Client: This site has a phenylalanine in a loop, right beside a pair of aspartates. The target is an MmcQ/YjbR family DNA-binding protein from Bacteroidota.

Its sequence: MNIEEAREYCLSLKNVTECFPFDDVSLVFKVEGKMFLLLPLDTVEPCVSLKCSTDYIEDLRERYMAVEGAWHFNKKYWNTIYLDRDMPDSEIKHWIHHSYREVIAKLPKKIREAYENE

My starting nanobody: EVQLVESGGGVVQPGGSLRLSCAASGFTFSDHIMYWYRQAAGIERELIASITNGGRIRYVKSVKGRFTISRDNSENTMYLQMNSLRAEDTGLYYCATFSILGDGTEYIFHWGQGTLVTVSS

Folding the sequences together gives this model.
Amino acid sequence: MNIEEAREYCLSLKNVTECFPFDDVSLVFKVEGKMFLLLPLDTVEPCVSLKCSTDYIEDLRERYMAVEGAWHFNKKYWNTIYLDRDMPDSEIKHWIHHSYREVIAKLPKKIREAYENE
Amino acid sequence: EVQLVESGGGVVQPGGSLRLSCAASGFTFSDHIMYWYRQAAGIERELIASITNGGRIRYVKSVKGRFTISRDNSENTMYLQMNSLRAEDTGLYYCATFSILGDGTEYIFHWGQGTLVTVSS
Repeated sequence: MNIEEAREYCLSLKNVTECFPFDDVSLVFKVEGKMFLLLPLDTVEPCVSLKCSTDYIEDLRERYMAVEGAWHFNKKYWNTIYLDRDMPDSEIKHWIHHSYREVIAKLPKKIREAYENE
Repeated sequence: EVQLVESGGGVVQPGGSLRLSCAASGFTFSDHIMYWYRQAAGIERELIASITNGGRIRYVKSVKGRFTISRDNSENTMYLQMNSLRAEDTGLYYCATFSILGDGTEYIFHWGQGTLVTVSS
């Protein structure tokens, strides 16, 4: 998967916005004002940093060479996934959507109800 | 508490050199992307250089080839070596970084106080 494909998938999700909050190469995706994915545009090896449930986060790091703890983030909750290693594109999309859902799960119930079919 | 303290500013003639330092505390310095910004009078702060935690460096076109950013993670310090200084380099020079908050969904940008560089004949 390349960075444009990852960007397009993020923007296909309901109410996702993109911004550059730190510099002109750190692309951030948000839902309801909360960050769920960081996509650096200038790395030699394309990757994303995303939120992951504590139920899966360490198992993914053990199972995939593509997965490590996200080192700008709290590694208890965030993984980095390298887009061109041993994880299939369909599973990368699954974990992007998982990050989106994990962020939504922390929102107030009234807001969460808008995302029940997402 | 995150603290960033710049030093090394001063008055120099065109063509001169200065070395700026940014002393950092209150966070794990080696995990952070560090930035140099500058602000001329009446103008918004502009990014001029960045250095990642892994040592990847970027410069804006106006300083490339003249300025060198570096970091020493053992001393929690970032540097900016400024050579071939020009009048348009005059301004306040800030170091900056960002922190990711809580469960990772929010962030805050931190600034130093700035150090003044004046390039004049």

Consultant: That is the target's Phe22, numbering sequentially along each chain rather than by an antibody scheme. Nothing here has been assayed: the structures and all effects on binding are a model's predictions.

Client: Should I prioritize tyrosine 107 to proline, in CDR3?

Consultant: No, predicted binding falls sharply. The tyrosine rests against the target's Pro21, Phe22 and Lys30 and hydrogen-bonds to that lysine. Proline touches only Phe22 and Met35 and may strain the loop. New contacts elsewhere don't compensate.

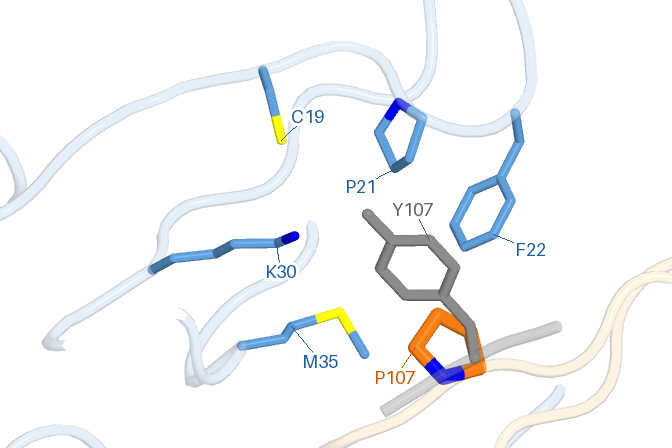
Tyrosine 107 to proline, with the old side chain gray, the new one orange, and target residues including Pro21, Phe22 and Lys30 blue. The close-ups each come from a single predicted structure, whose polar contacts are dashed; some don't hold up in repeat predictions, and the text doesn't count them.

Client: What's the effect of serine 30 to arginine, in CDR1?

Consultant: Neutral, in the model. Neither residue makes lasting contact with the target, so the serine stays.

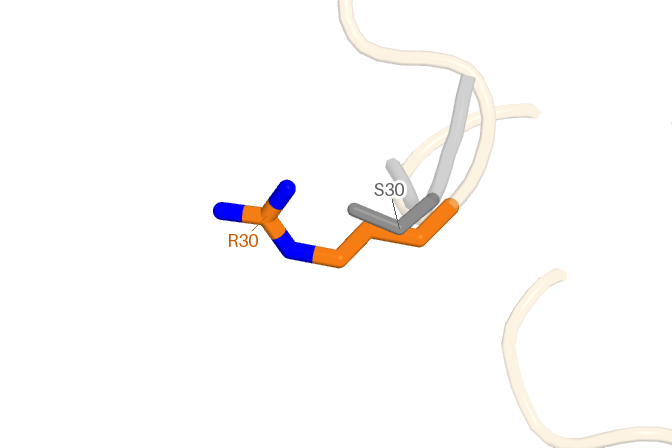
Serine 30 to arginine, with no target residue near enough to draw.

Client: Does tyrosine 107 to phenylalanine improve recognition of the target?

Consultant: No, predicted recognition worsens. The ring keeps the target's Pro21 and Phe22 and adds Met35, but loses both the packing and the hydrogen bond with Lys30. That suggests the hydroxyl contributes.

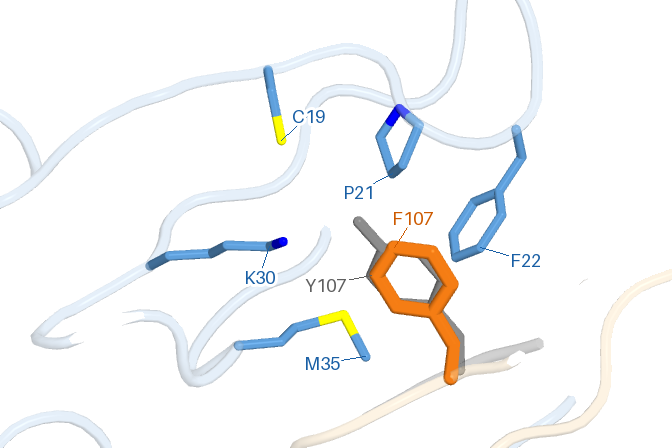
Tyrosine 107 to phenylalanine, beside target Pro21, Phe22, Lys30 and Met35.

Client: Is phenylalanine 98 to leucine, in CDR3, a mutant to prioritize?

Consultant: No, expected binding drops steeply. The original ring lies against the target's Phe22. The mutant can't be placed on the target reliably, so the loss of that aromatic pairing is only a plausible cause.

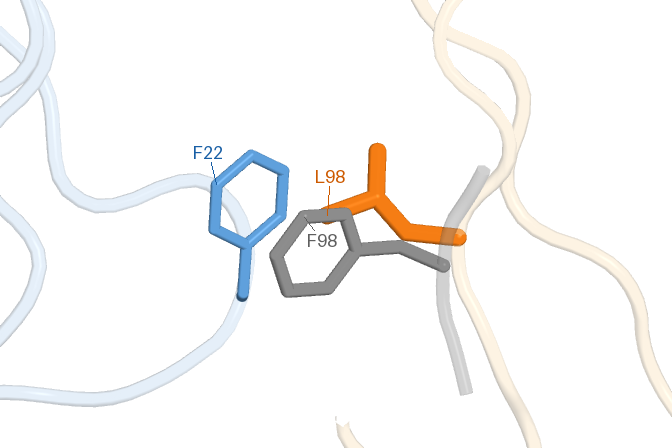
Phenylalanine 98 to leucine, beside target Phe22.

Client: What's the effect of isoleucine 100 to phenylalanine, also in CDR3?

Consultant: Positive, by prediction. Isoleucine reaches only the target's Phe73, while phenylalanine also meets Met35 and His72. The broader ring probably covers this patch better, although the binder's Arg58 loses its salt bridge to target Asp24. This becomes the best design so far, and we build on it.

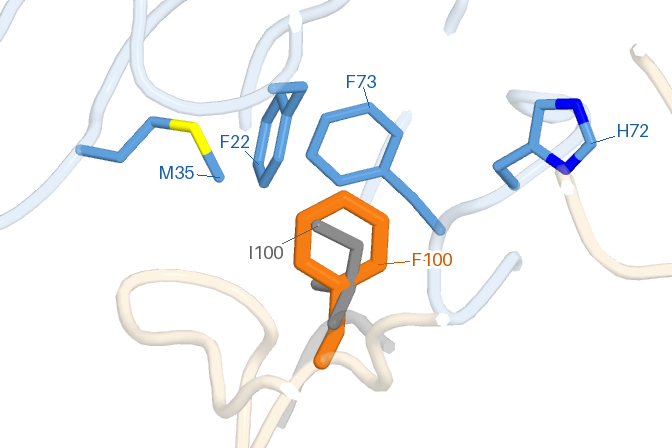
Isoleucine 100 to phenylalanine, among target Phe22, Met35, His72 and Phe73.

Client: Does aspartate 103 to tryptophan, in CDR3, improve recognition?

Consultant: No, modelled recognition is far worse. Tryptophan keeps the backbone hydrogen bond to the target's Trp78, still touches Lys51 and Tyr77, and adds Lys106. But the salt bridge to Lys51 is gone, and extra packing seems a poor substitute.

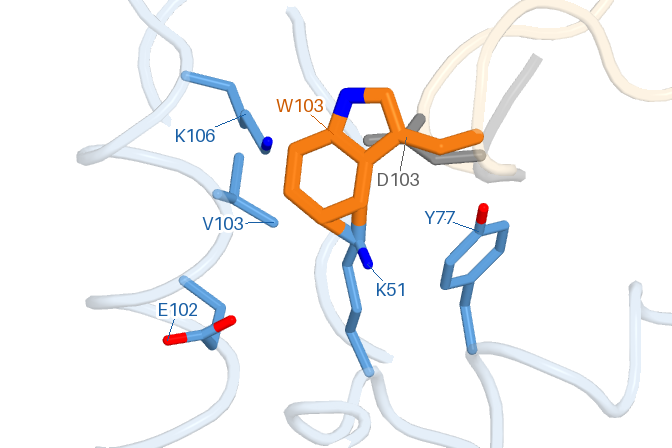
Aspartate 103 to tryptophan, near target Lys51, Tyr77 and Lys106.

Client: Should I prioritize phenylalanine 98 to tryptophan?

Consultant: No, predicted binding falls. Tryptophan retains the target's Phe22 and gains packing and a backbone hydrogen bond with His72, so the contacts don't explain the decline.

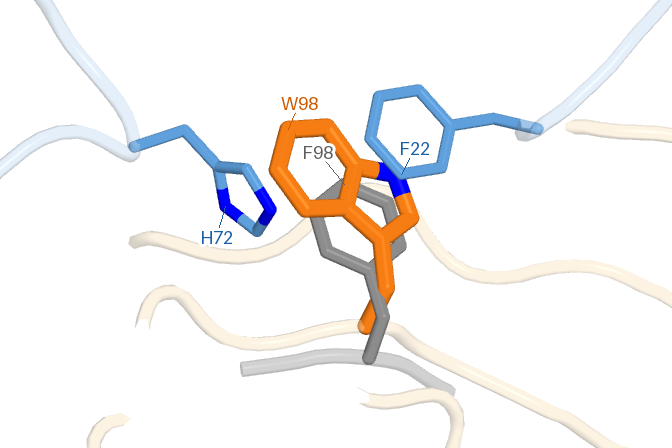
Phenylalanine 98 to tryptophan, with target Phe22 and His72.

Client: How does tyrosine 35 to proline, in CDR1, affect binding?

Consultant: Negatively, and by a large predicted margin. The tyrosine leans on the target's Phe22, which proline only grazes. Proline also lacks a backbone NH, which may unsettle the nanobody's fold.

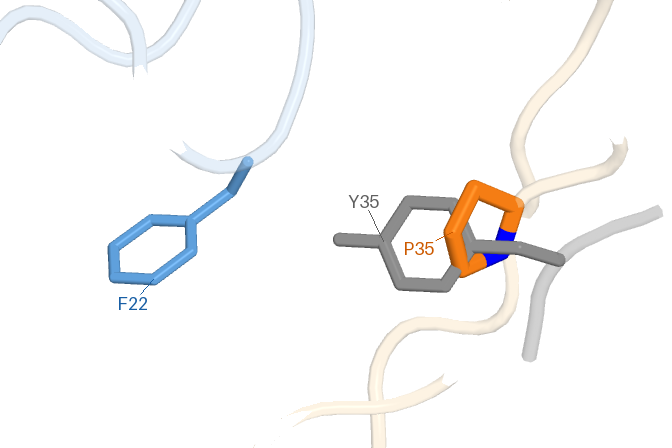
Tyrosine 35 to proline, beside target Phe22.

Client: Does phenylalanine 100 to leucine give better recognition?

Consultant: No, computed recognition worsens. Leucine keeps the target's Phe73 but gives up Met35 and His72, resembling the original isoleucine. The binder's Asp31 and Asn53 also lose contacts. An aliphatic side chain seems unable to span this patch.

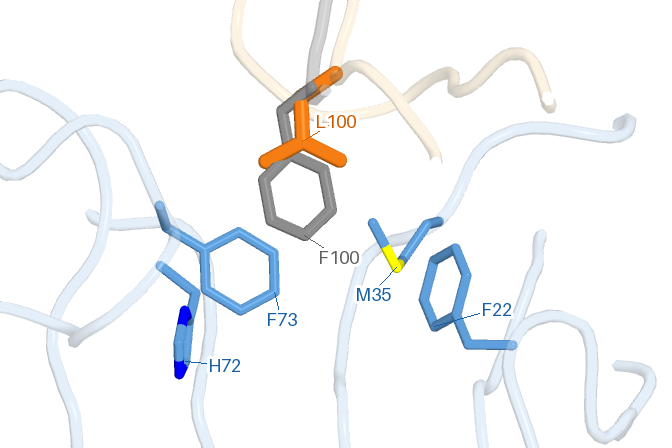
Phenylalanine 100 to leucine, among target Met35, His72 and Phe73.

Client: Would you prioritize glycine 104 to isoleucine, in CDR3?

Consultant: No, predicted binding is much weaker. Glycine just brushes the target's Met35, Phe73 and Trp78. Isoleucine presses against Asn74 and Trp78, while binder Phe100 and Asp103 lose their packing with target His72 and Lys51, respectively. The bulk probably displaces the loop.

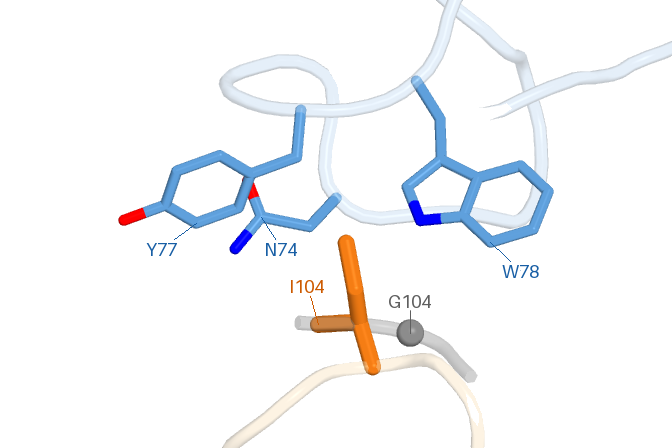
Glycine 104 to isoleucine, near target Asn74, Tyr77 and Trp78.

Client: What's the effect of aspartate 103 to leucine?

Consultant: Strongly negative, the model says. Leucine preserves contact with the target's Tyr77 and the backbone bond to Trp78, but loses Lys51 altogether. Since leucine is near aspartate's size and tryptophan also fares badly, the missing charge is the likely cause.

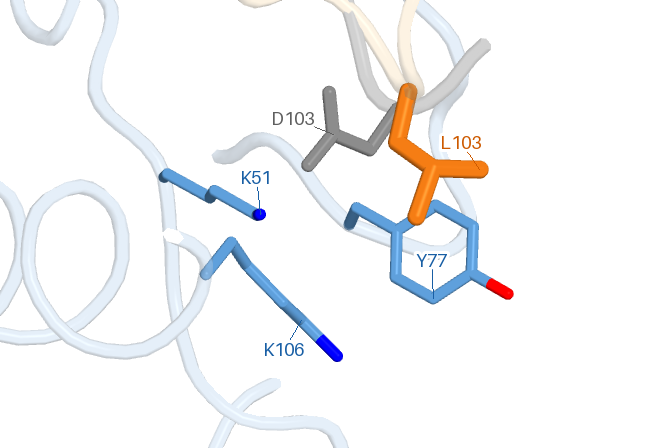
Aspartate 103 to leucine, near target Lys51, Tyr77 and Lys106.

Client: Does arginine 58 to lysine, in CDR2, improve recognition?

Consultant: No, it's predicted to worsen. Both residues touch the target's Val25 and Asp42, but only arginine forms a salt bridge with Asp42. Its longer reach and broader charged group may matter.

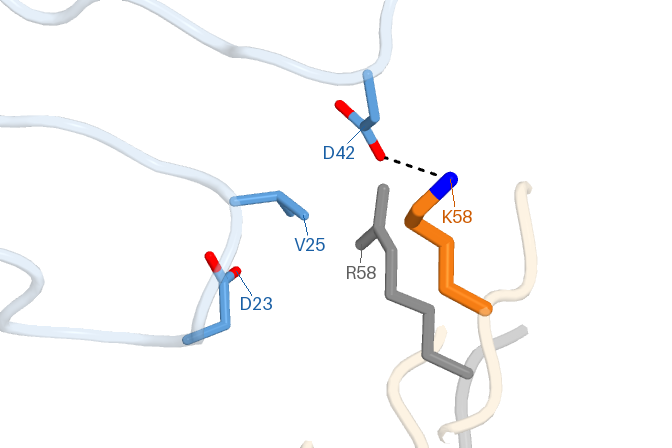
Arginine 58 to lysine, with target Asp23, Val25 and Asp42.

Client: Should I prioritize phenylalanine 100 to tyrosine?

Consultant: There's no particular reason to, as predicted binding is about the same. Tyrosine holds the target's Met35 and Phe73 and trades His72 for Phe22. Either ring appears to serve, and the binder keeps Phe100.

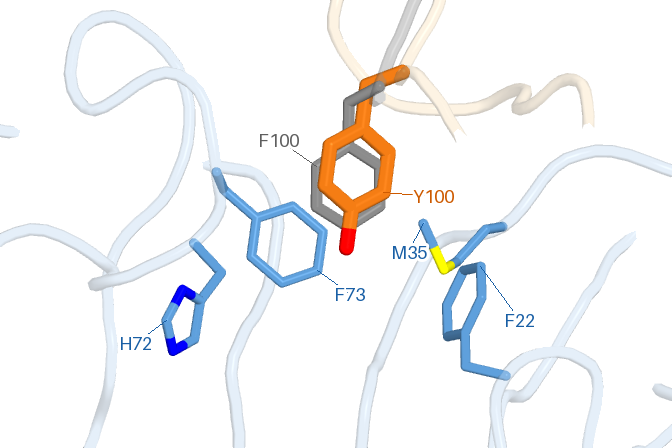
Phenylalanine 100 to tyrosine, among target Phe22, Met35, His72 and Phe73.

Client: And the effect of threonine 105 to valine, in CDR3?

Consultant: Negative, with a large computed loss. The backbone hydrogen bond with the target's Met35 survives and valine adds contact with Lys34, so the contacts offer no explanation. The two side chains are similarly shaped, which hints at a role for the hydroxyl.

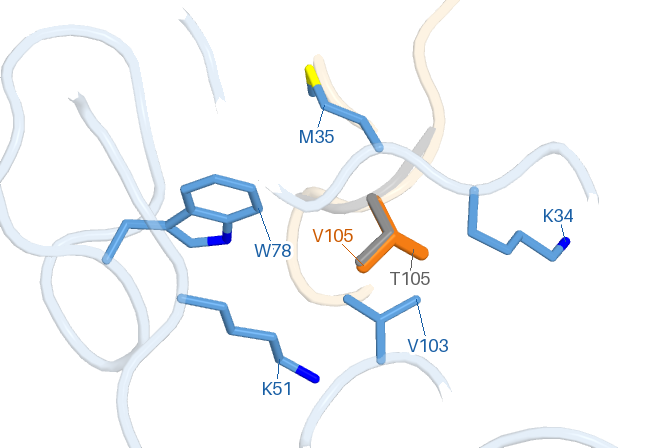
Threonine 105 to valine, near target Lys34, Met35 and Lys51.

Client: Does isoleucine 33 to tryptophan, in CDR1, improve recognition?

Consultant: Yes, predicted recognition improves. Isoleucine simply touches the target's His72, whereas tryptophan also hydrogen-bonds to it and reaches Phe22. A large ring with an NH seems suited to bridging them. Meanwhile, binder Arg58 switches its salt bridge from target Asp42 to Asp24, and binder Leu47 leaves target Asp23. This is now the best design so far.

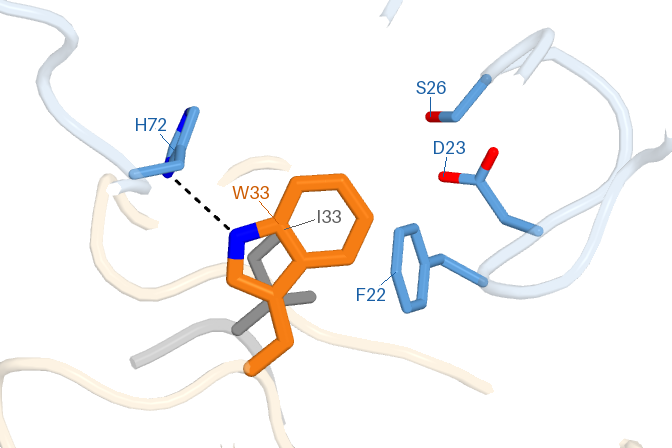
Isoleucine 33 to tryptophan, with target Phe22, Asp23, Ser26 and His72.

Client: On that background, should I prioritize glycine 104 to lysine?

Consultant: No, expected binding falls heavily. Like isoleucine, lysine meets the target's Asn74 and Trp78, and here binder Asp103 loses its packing against target Lys51 and Tyr77. Two chemically different side chains faring so poorly suggests the loop needs glycine's small size or flexibility.

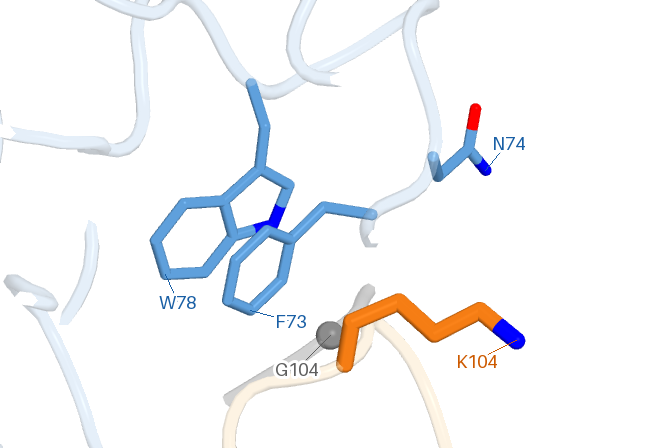
Glycine 104 to lysine, near target Phe73, Asn74 and Trp78.

Client: Which design is best overall?

Consultant: The one combining isoleucine 100 to phenylalanine with isoleucine 33 to tryptophan. It is predicted to bind far better than the start, with a confidently modelled interface.

Its sequence: EVQLVESGGGVVQPGGSLRLSCAASGFTFSDHWMYWYRQAAGIERELIASITNGGRIRYVKSVKGRFTISRDNSENTMYLQMNSLRAEDTGLYYCATFSFLGDGTEYIFHWGQGTLVTVSS

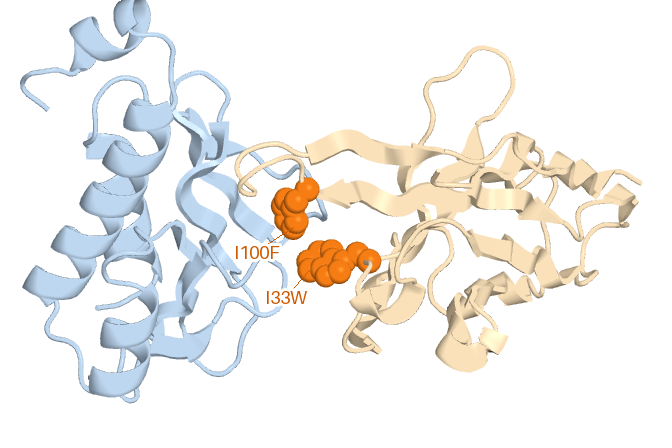
The final complex, with the target pale blue, the binder pale orange, and the binder's Trp33 and Phe100 side chains as orange spheres.

Client: So what does this target want from a binder?

Consultant: The predictions favor aromatic rings around the target's Phe22, supplied by the binder's Trp33, Tyr35, Phe98, Phe100, Tyr107 and Phe109. The kind of ring matters: phenylalanine at 98, tryptophan at 33 to bond with target His72, phenylalanine or tyrosine at 100 to cover target Met35 and Phe73, and tyrosine at 107 for target Lys30.

Around those rings they favor complementary charges: aspartate at 103 for the target's Lys51, and arginine at 58 for its Asp24 or Asp42. The binder's Arg56 and Glu106 also form salt bridges, to target Asp42 and Lys34, though no mutation probes them.

They favor keeping the binder's Gly104 and Thr105 too, where CDR3 meets the target's backbone at Met35. They argue against proline at 35 or 107, leucine at 98 or 100, and a hydrophobic residue at 103. Added contacts alone are a poor guide, since several mutants gain them and still lose predicted binding.